The starting design is a nanobody modelled against a Reelin domain-containing protein from Delphacidae, possibly a single domain of it. It lies across the target's strands and adjoining loops, using all three CDRs and part of its framework.

Target: MAVKFVLFGSLLCLSIVQRVHSFATGAPTGACQDLVPQHGVDGQKSASPYVIQPALTKIKPGGKTEIVIFAPKRQSFKGFIVQARVGEIPYGTFEPSSQYSLLDCSNGKRNTATHKNADEKQNVTLVWTAPAKLRESVKFTATVAKNGGEFWIAQKSVPVQIQ

Starting nanobody: QVQLQESGGGLVQAGGSLRLSCAASGSTSNILFMGWYRQAPGKEREFVAAIHRDGIPNYADSVKGRFTISRDNAKNTVYLQMNSLKPEDTAVYYCAVYKLGGTFTEYWGQGTQVTVSS

Numbering is sequential along each chain, not an antibody scheme. Binder F33, Y98 and F104 gather around target F70, CDR2 hydrogen-bonds to target P54, A55 and T57, and the framework meets target V51, P72, K73 and Q75. Every structure and outcome here is a computer prediction, with nothing measured at the bench.

## Mutant 1

D54→S shortens a CDR2 residue that hydrogen-bonds to target T57, and E106→Y replaces a CDR3 residue resting against target K73. Predicted binding is far weaker. No reliable pose emerges, and the two effects cannot be separated.

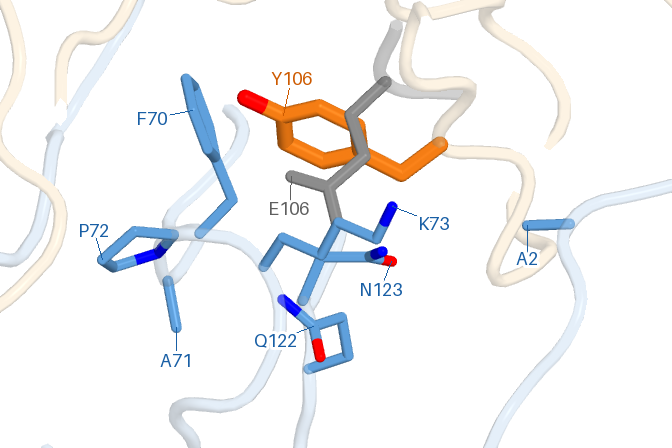
E106→Y near target F70, P72 and K73, with the old side chain gray, the new one orange and target residues blue. Here and below, any dashes link polar atoms that lie close in one sampled model; some don't hold up in repeat predictions, and the text doesn't count them.

## Mutant 2

This mutant combines L32→F, N58→K and F104→Y. Binder L32 touches target A55, N58 grazes target Q53, K156 and V158, and F104 covers target V68, F70 and N123. The result is much weaker predicted binding, with no dependable placement. All three side chains grow, so crowding is possible.

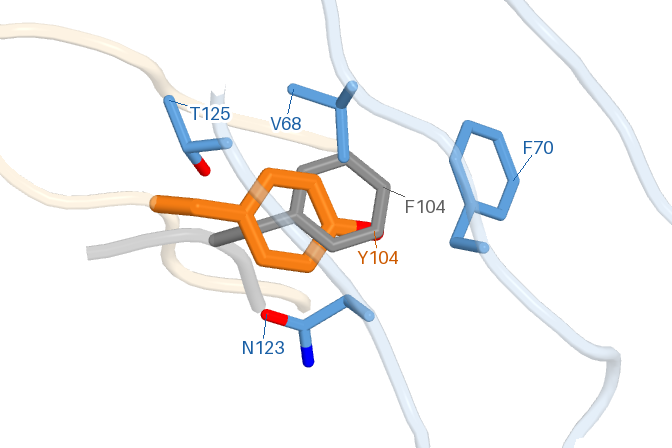
F104→Y beside target V68, F70 and N123.

## Mutant 3

F33→N removes a CDR1 ring that lies against target Q53 and F70. Predicted binding weakens sharply, and the pose becomes uncertain. In these surroundings, the ring probably supplies nonpolar cover that a small amide cannot.

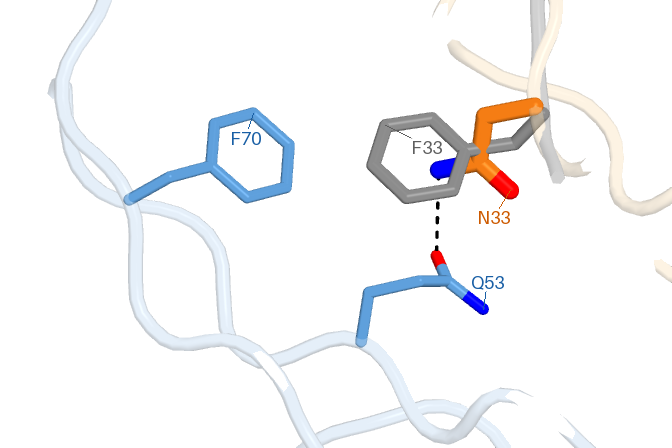
F33→N beside target Q53 and F70.

## Mutant 4

D54→S again alters the partner of target T57, while Y98→G strips away a CDR3 ring touching target F70. Binding is predicted to be far weaker, without a settled pose. Lost hydrogen bonds, lost packing or a floppier loop could each contribute.

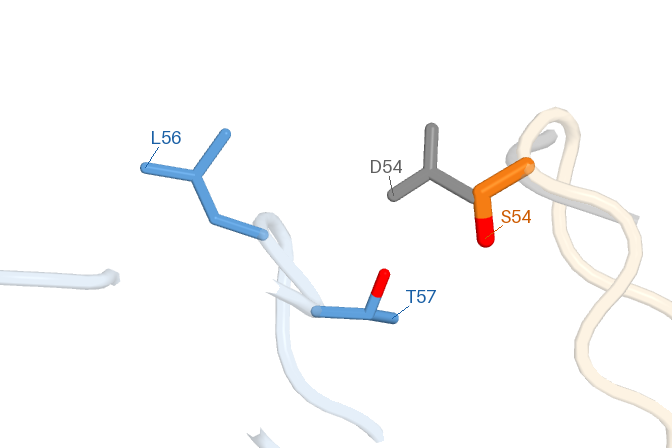
D54→S near target L56 and T57, with the mutant laid onto the earlier pose.

## Mutant 5

H52→M replaces a CDR2 histidine that touches target T57 and hydrogen-bonds to the backbone of target P54 and A55. Predicted binding is weaker. The nanobody shifts, bringing M52 against target F70 and losing framework contacts with target V51 and Q75. Histidine's polar ring probably holds CDR2 in register.

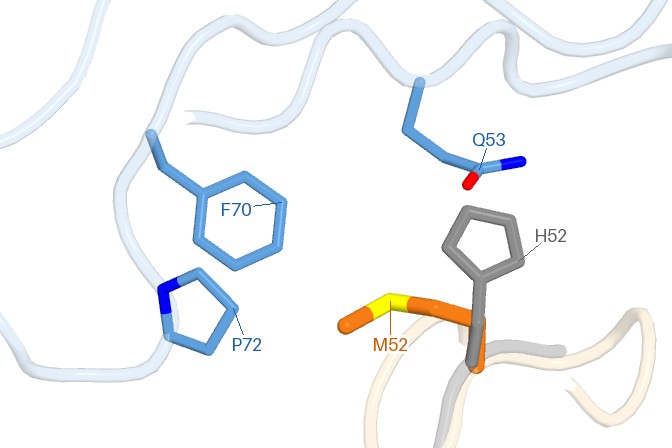
H52→M near target Q53, F70 and P72, with the old binder laid onto the new pose.

## Mutant 6

D54→N, N58→H and L100→N change, respectively, the partner of target T57, a loose neighbour of target Q53, and a leucine lying on target E66 and V68. Together they make predicted binding much weaker. There is no trustworthy pose to explain why.

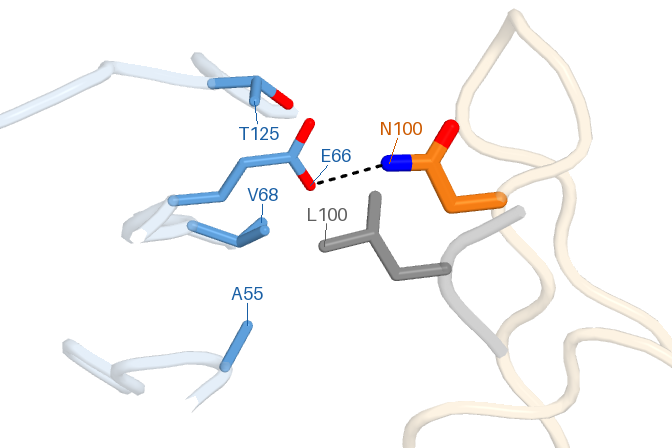
L100→N near target A55, E66 and V68.

## Mutant 7

Y98→K exchanges the ring against target F70 for a flexible, charged chain. Predicted binding becomes far weaker and the placement unclear. A charge is probably costly to bury beside a phenyl ring.

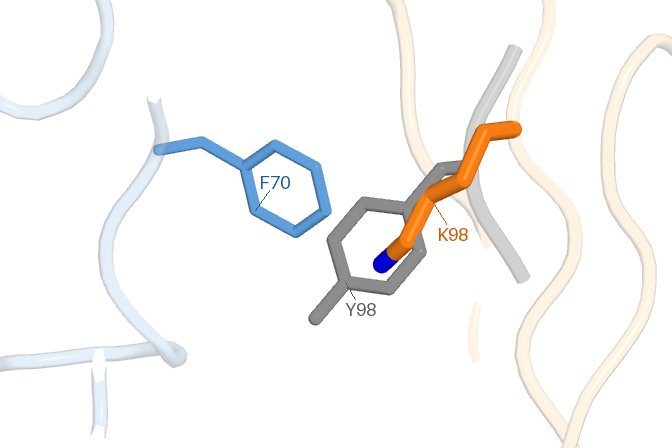
Y98→K beside target F70.

## Mutant 8

Y98→F removes only the hydroxyl from that same ring against target F70. Predicted binding is stronger, and this mutant replaces the start as the working design. F98 keeps the contact, binder N58 settles against target V158, and binder E106 trades packing for a hydrogen bond to the backbone of target K73. The site seems to prefer a wholly nonpolar ring.

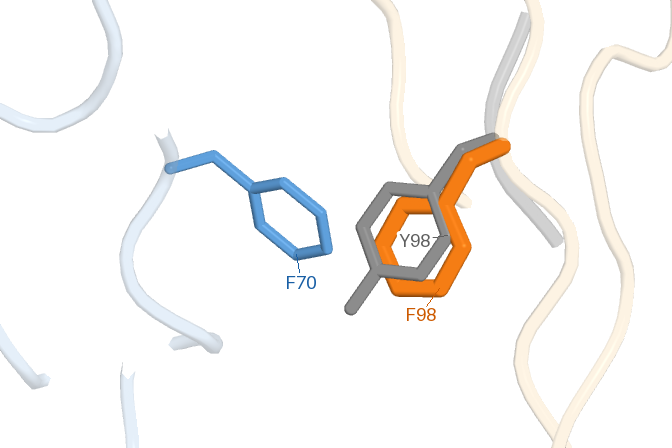
Y98→F beside target F70.

## Mutant 9

H52→F and D54→E alter the residues hydrogen-bonded to target P54 and T57. The pair gives weaker predicted binding. In a shifted pose, F52 leans on target Q53 and T57, while E54 only brushes target A55 and L56. Both hydrogen bonds vanish, along with binder R53's bond to target A55, suggesting that CDR2 needs precise polar geometry.

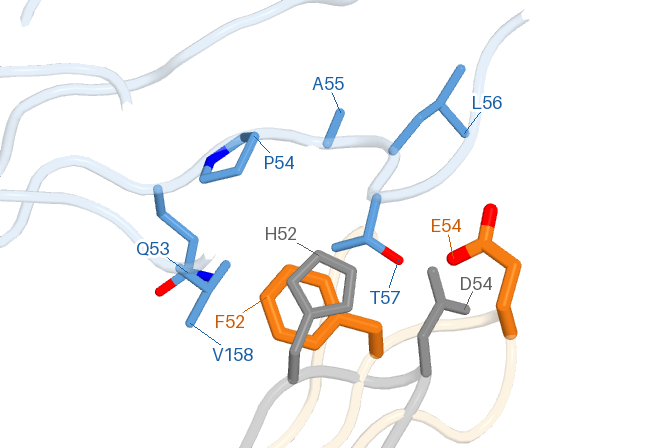
H52→F and D54→E along target Q53 to T57.

## Mutant 10

Binder R53→Q replaces an arginine hydrogen-bonded to the backbone of target A55. Predicted binding is essentially unchanged, and the mutation is not kept. Glutamine makes the same backbone contact, so hydrogen bonding probably matters more here than charge.

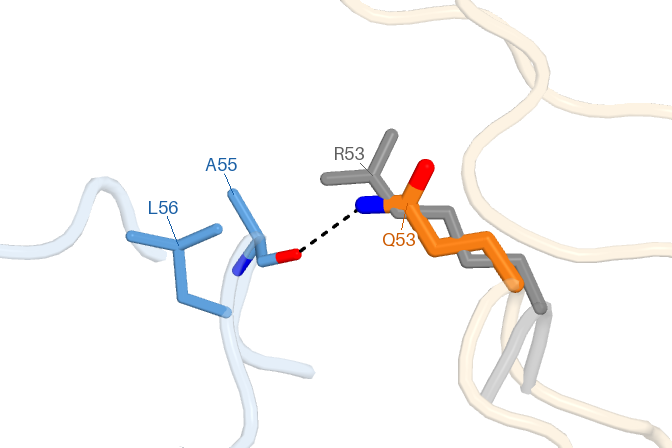
Binder R53→Q beside target A55 and L56.

## Mutant 11

N58→Q, F104→I and T105→K come together. Binder N58 now hydrogen-bonds to target Q53 and touches target V158, F104 covers target V68, F70 and N123, and T105 has no lasting contact. Predicted binding strengthens, and all three join the working design.

Q58 adds a hydrogen bond to the backbone of target K156, I104 covers the same patch, and K105 remains unengaged. Binder F98 gains target P72, while binder L100 loosens. Glutamine's longer reach may help, but no mutation is tested alone.

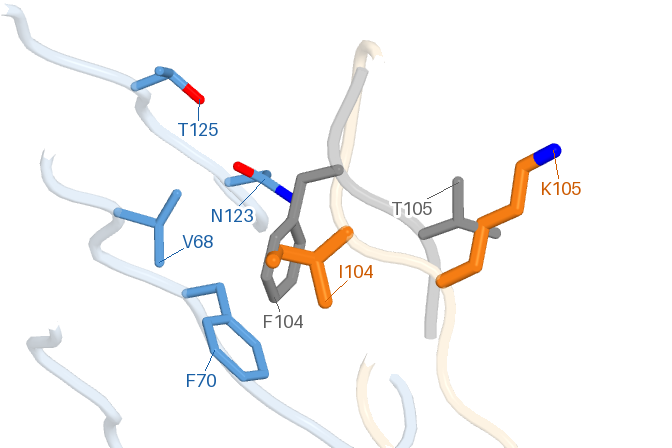
F104→I and T105→K near target V68, F70 and N123.

## Mutant 12

D54→H and I56→M alter residues touching target T57, and F98→E replaces the ring on target F70 and P72. Much weaker predicted binding follows, with no credible pose. Charge at position 98 is a plausible cause, as with lysine, though the CDR2 mutations may contribute.

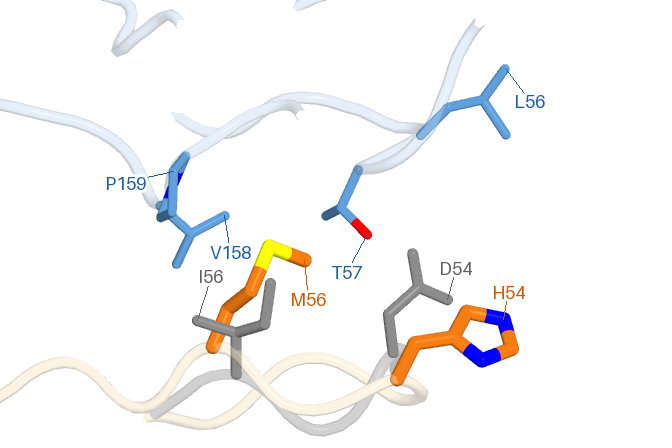
D54→H and I56→M near target T57 and V158, with the mutant laid onto the earlier pose.

## Mutant 13

I56→W enlarges a side chain resting on target T57 and V158. Predicted binding holds about level, so isoleucine stays. Tryptophan also reaches target P159 and Q161, but binder F33 loses target F70, perhaps offsetting the gain.

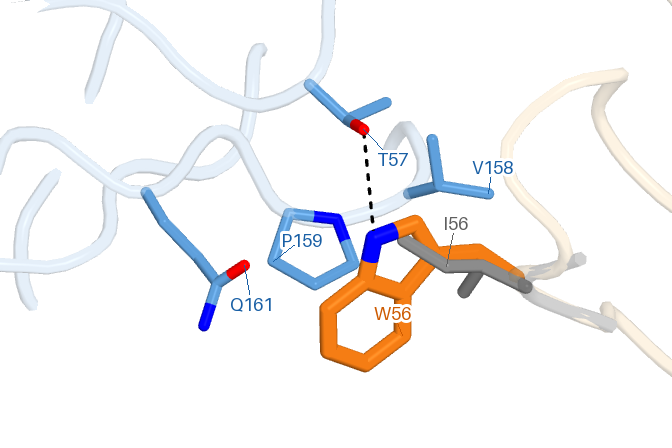
I56→W beside target T57, V158, P159 and Q161.

## Mutant 14

F33→A removes the ring now touching target V51, Q53 and F70, while binder R53→K changes the partner of target A55. Binding is predicted to be weaker. K53 preserves the backbone hydrogen bond, but A33 makes no persistent contact, so unreplaced packing is a likely cost.

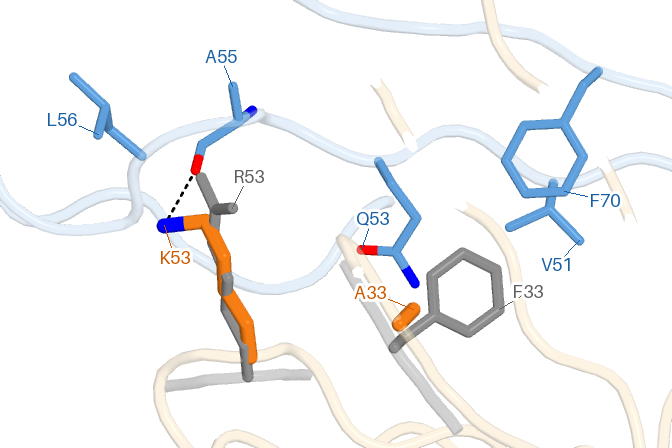
F33→A and R53→K near target V51, Q53, A55 and F70.

## Mutant 15

F33→L swaps that same ring for a branched chain, and L100→K puts a charge where leucine skims target A55, E66 and V68. Predicted binding is far weaker. With the pose unresolved, the cause remains open.

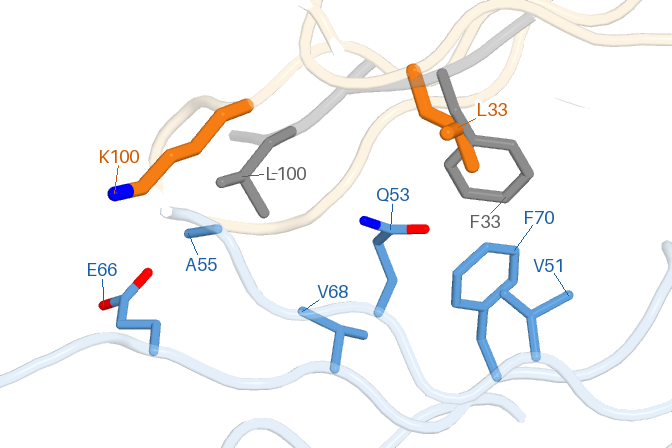
F33→L and L100→K near target Q53, E66, V68 and F70.

## Mutant 16

F33→Q and I104→T make two neighbours of target F70 more polar, while L100→A trims a light contact with target V68. This combination weakens predicted binding greatly and leaves no convincing pose. The combined loss of nonpolar surface may be responsible.

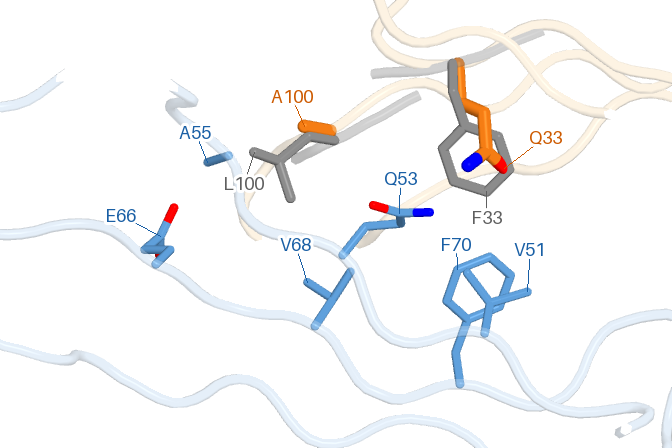
F33→Q and L100→A near target Q53, V68 and F70, with the mutant laid onto the earlier pose.

## Mutant 17

F33→A alone removes the ring from target V51, Q53 and F70. Predicted binding comes out far weaker. A33 only grazes target Q53, and a new salt bridge between binder E44 and target K146 apparently cannot make up for the missing packing.

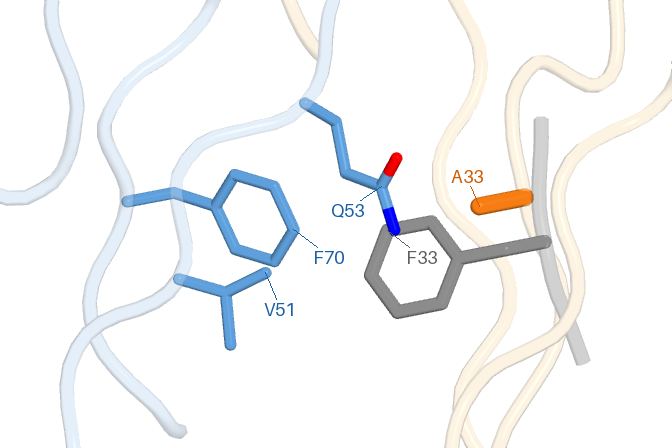
F33→A beside target V51, Q53 and F70.

## Mutant 18

F33→A removes the same ring, now alongside I104→D, which replaces the isoleucine on target V68, F70 and N123. Predicted binding is stronger, and both mutations are kept.

A33 touches target Q53, and D104 has no stable contact. Their neighbours take over: binder L32 reaches target Q53 and F70, and binder K105 occupies the patch I104 leaves. Binder Y37 also gains a hydrogen bond to the backbone of target P49. Aspartate may turn toward solvent and rearrange CDR3 in a way that suits the smaller residue 33. I104→D reverses the effect of F33→A, but its effect alone is unknown.

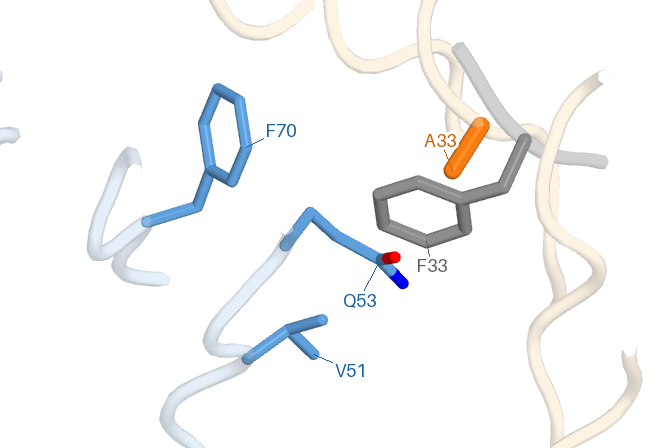
F33→A with target V51, Q53 and F70.

## The resulting design

Mutant 18 is the best design overall, with far stronger predicted binding than the start and a confidently modelled interface. It carries F33→A, N58→Q, Y98→F, F104→D and T105→K.

Final nanobody: QVQLQESGGGLVQAGGSLRLSCAASGSTSNILAMGWYRQAPGKEREFVAAIHRDGIPQYADSVKGRFTISRDNAKNTVYLQMNSLKPEDTAVYYCAVFKLGGTDKEYWGQGTQVTVSS

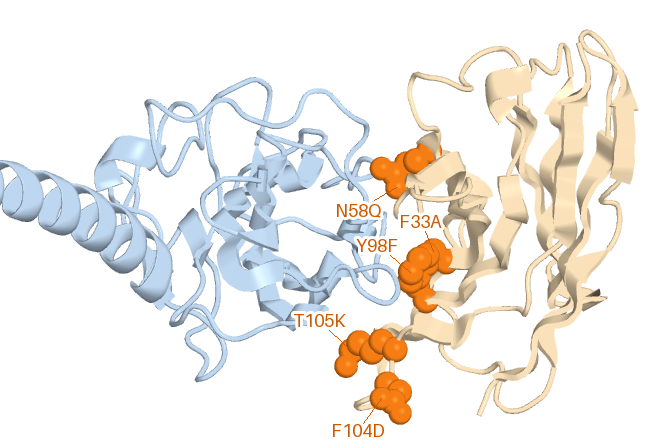
The final complex, with the target pale blue, the binder pale orange and side chains that differ from the start as orange spheres.

The predictions favor nonpolar cover around target F70, with phenylalanine at binder position 98. Further cover comes either from binder F33 with a hydrophobic residue 104, or from L32 and the long chain of K105 when A33 and D104 occur together.

In CDR2, they favor well-placed hydrogen bonds: H52 to the backbone of target P54, D54 to target T57, and Q58 to target Q53 and the backbone of K156, although D54 and Q58 are judged only in combinations. Binder position 53 accepts arginine or glutamine, and position 56 accepts isoleucine or tryptophan with no gain from extra bulk. The unmutated framework adds contacts with target P49, V51, P72, Q75 and K146.

The predictions disfavor charge at binder position 98, nonpolar replacements for H52, and shrinking F33 unless its neighbours take over the packing.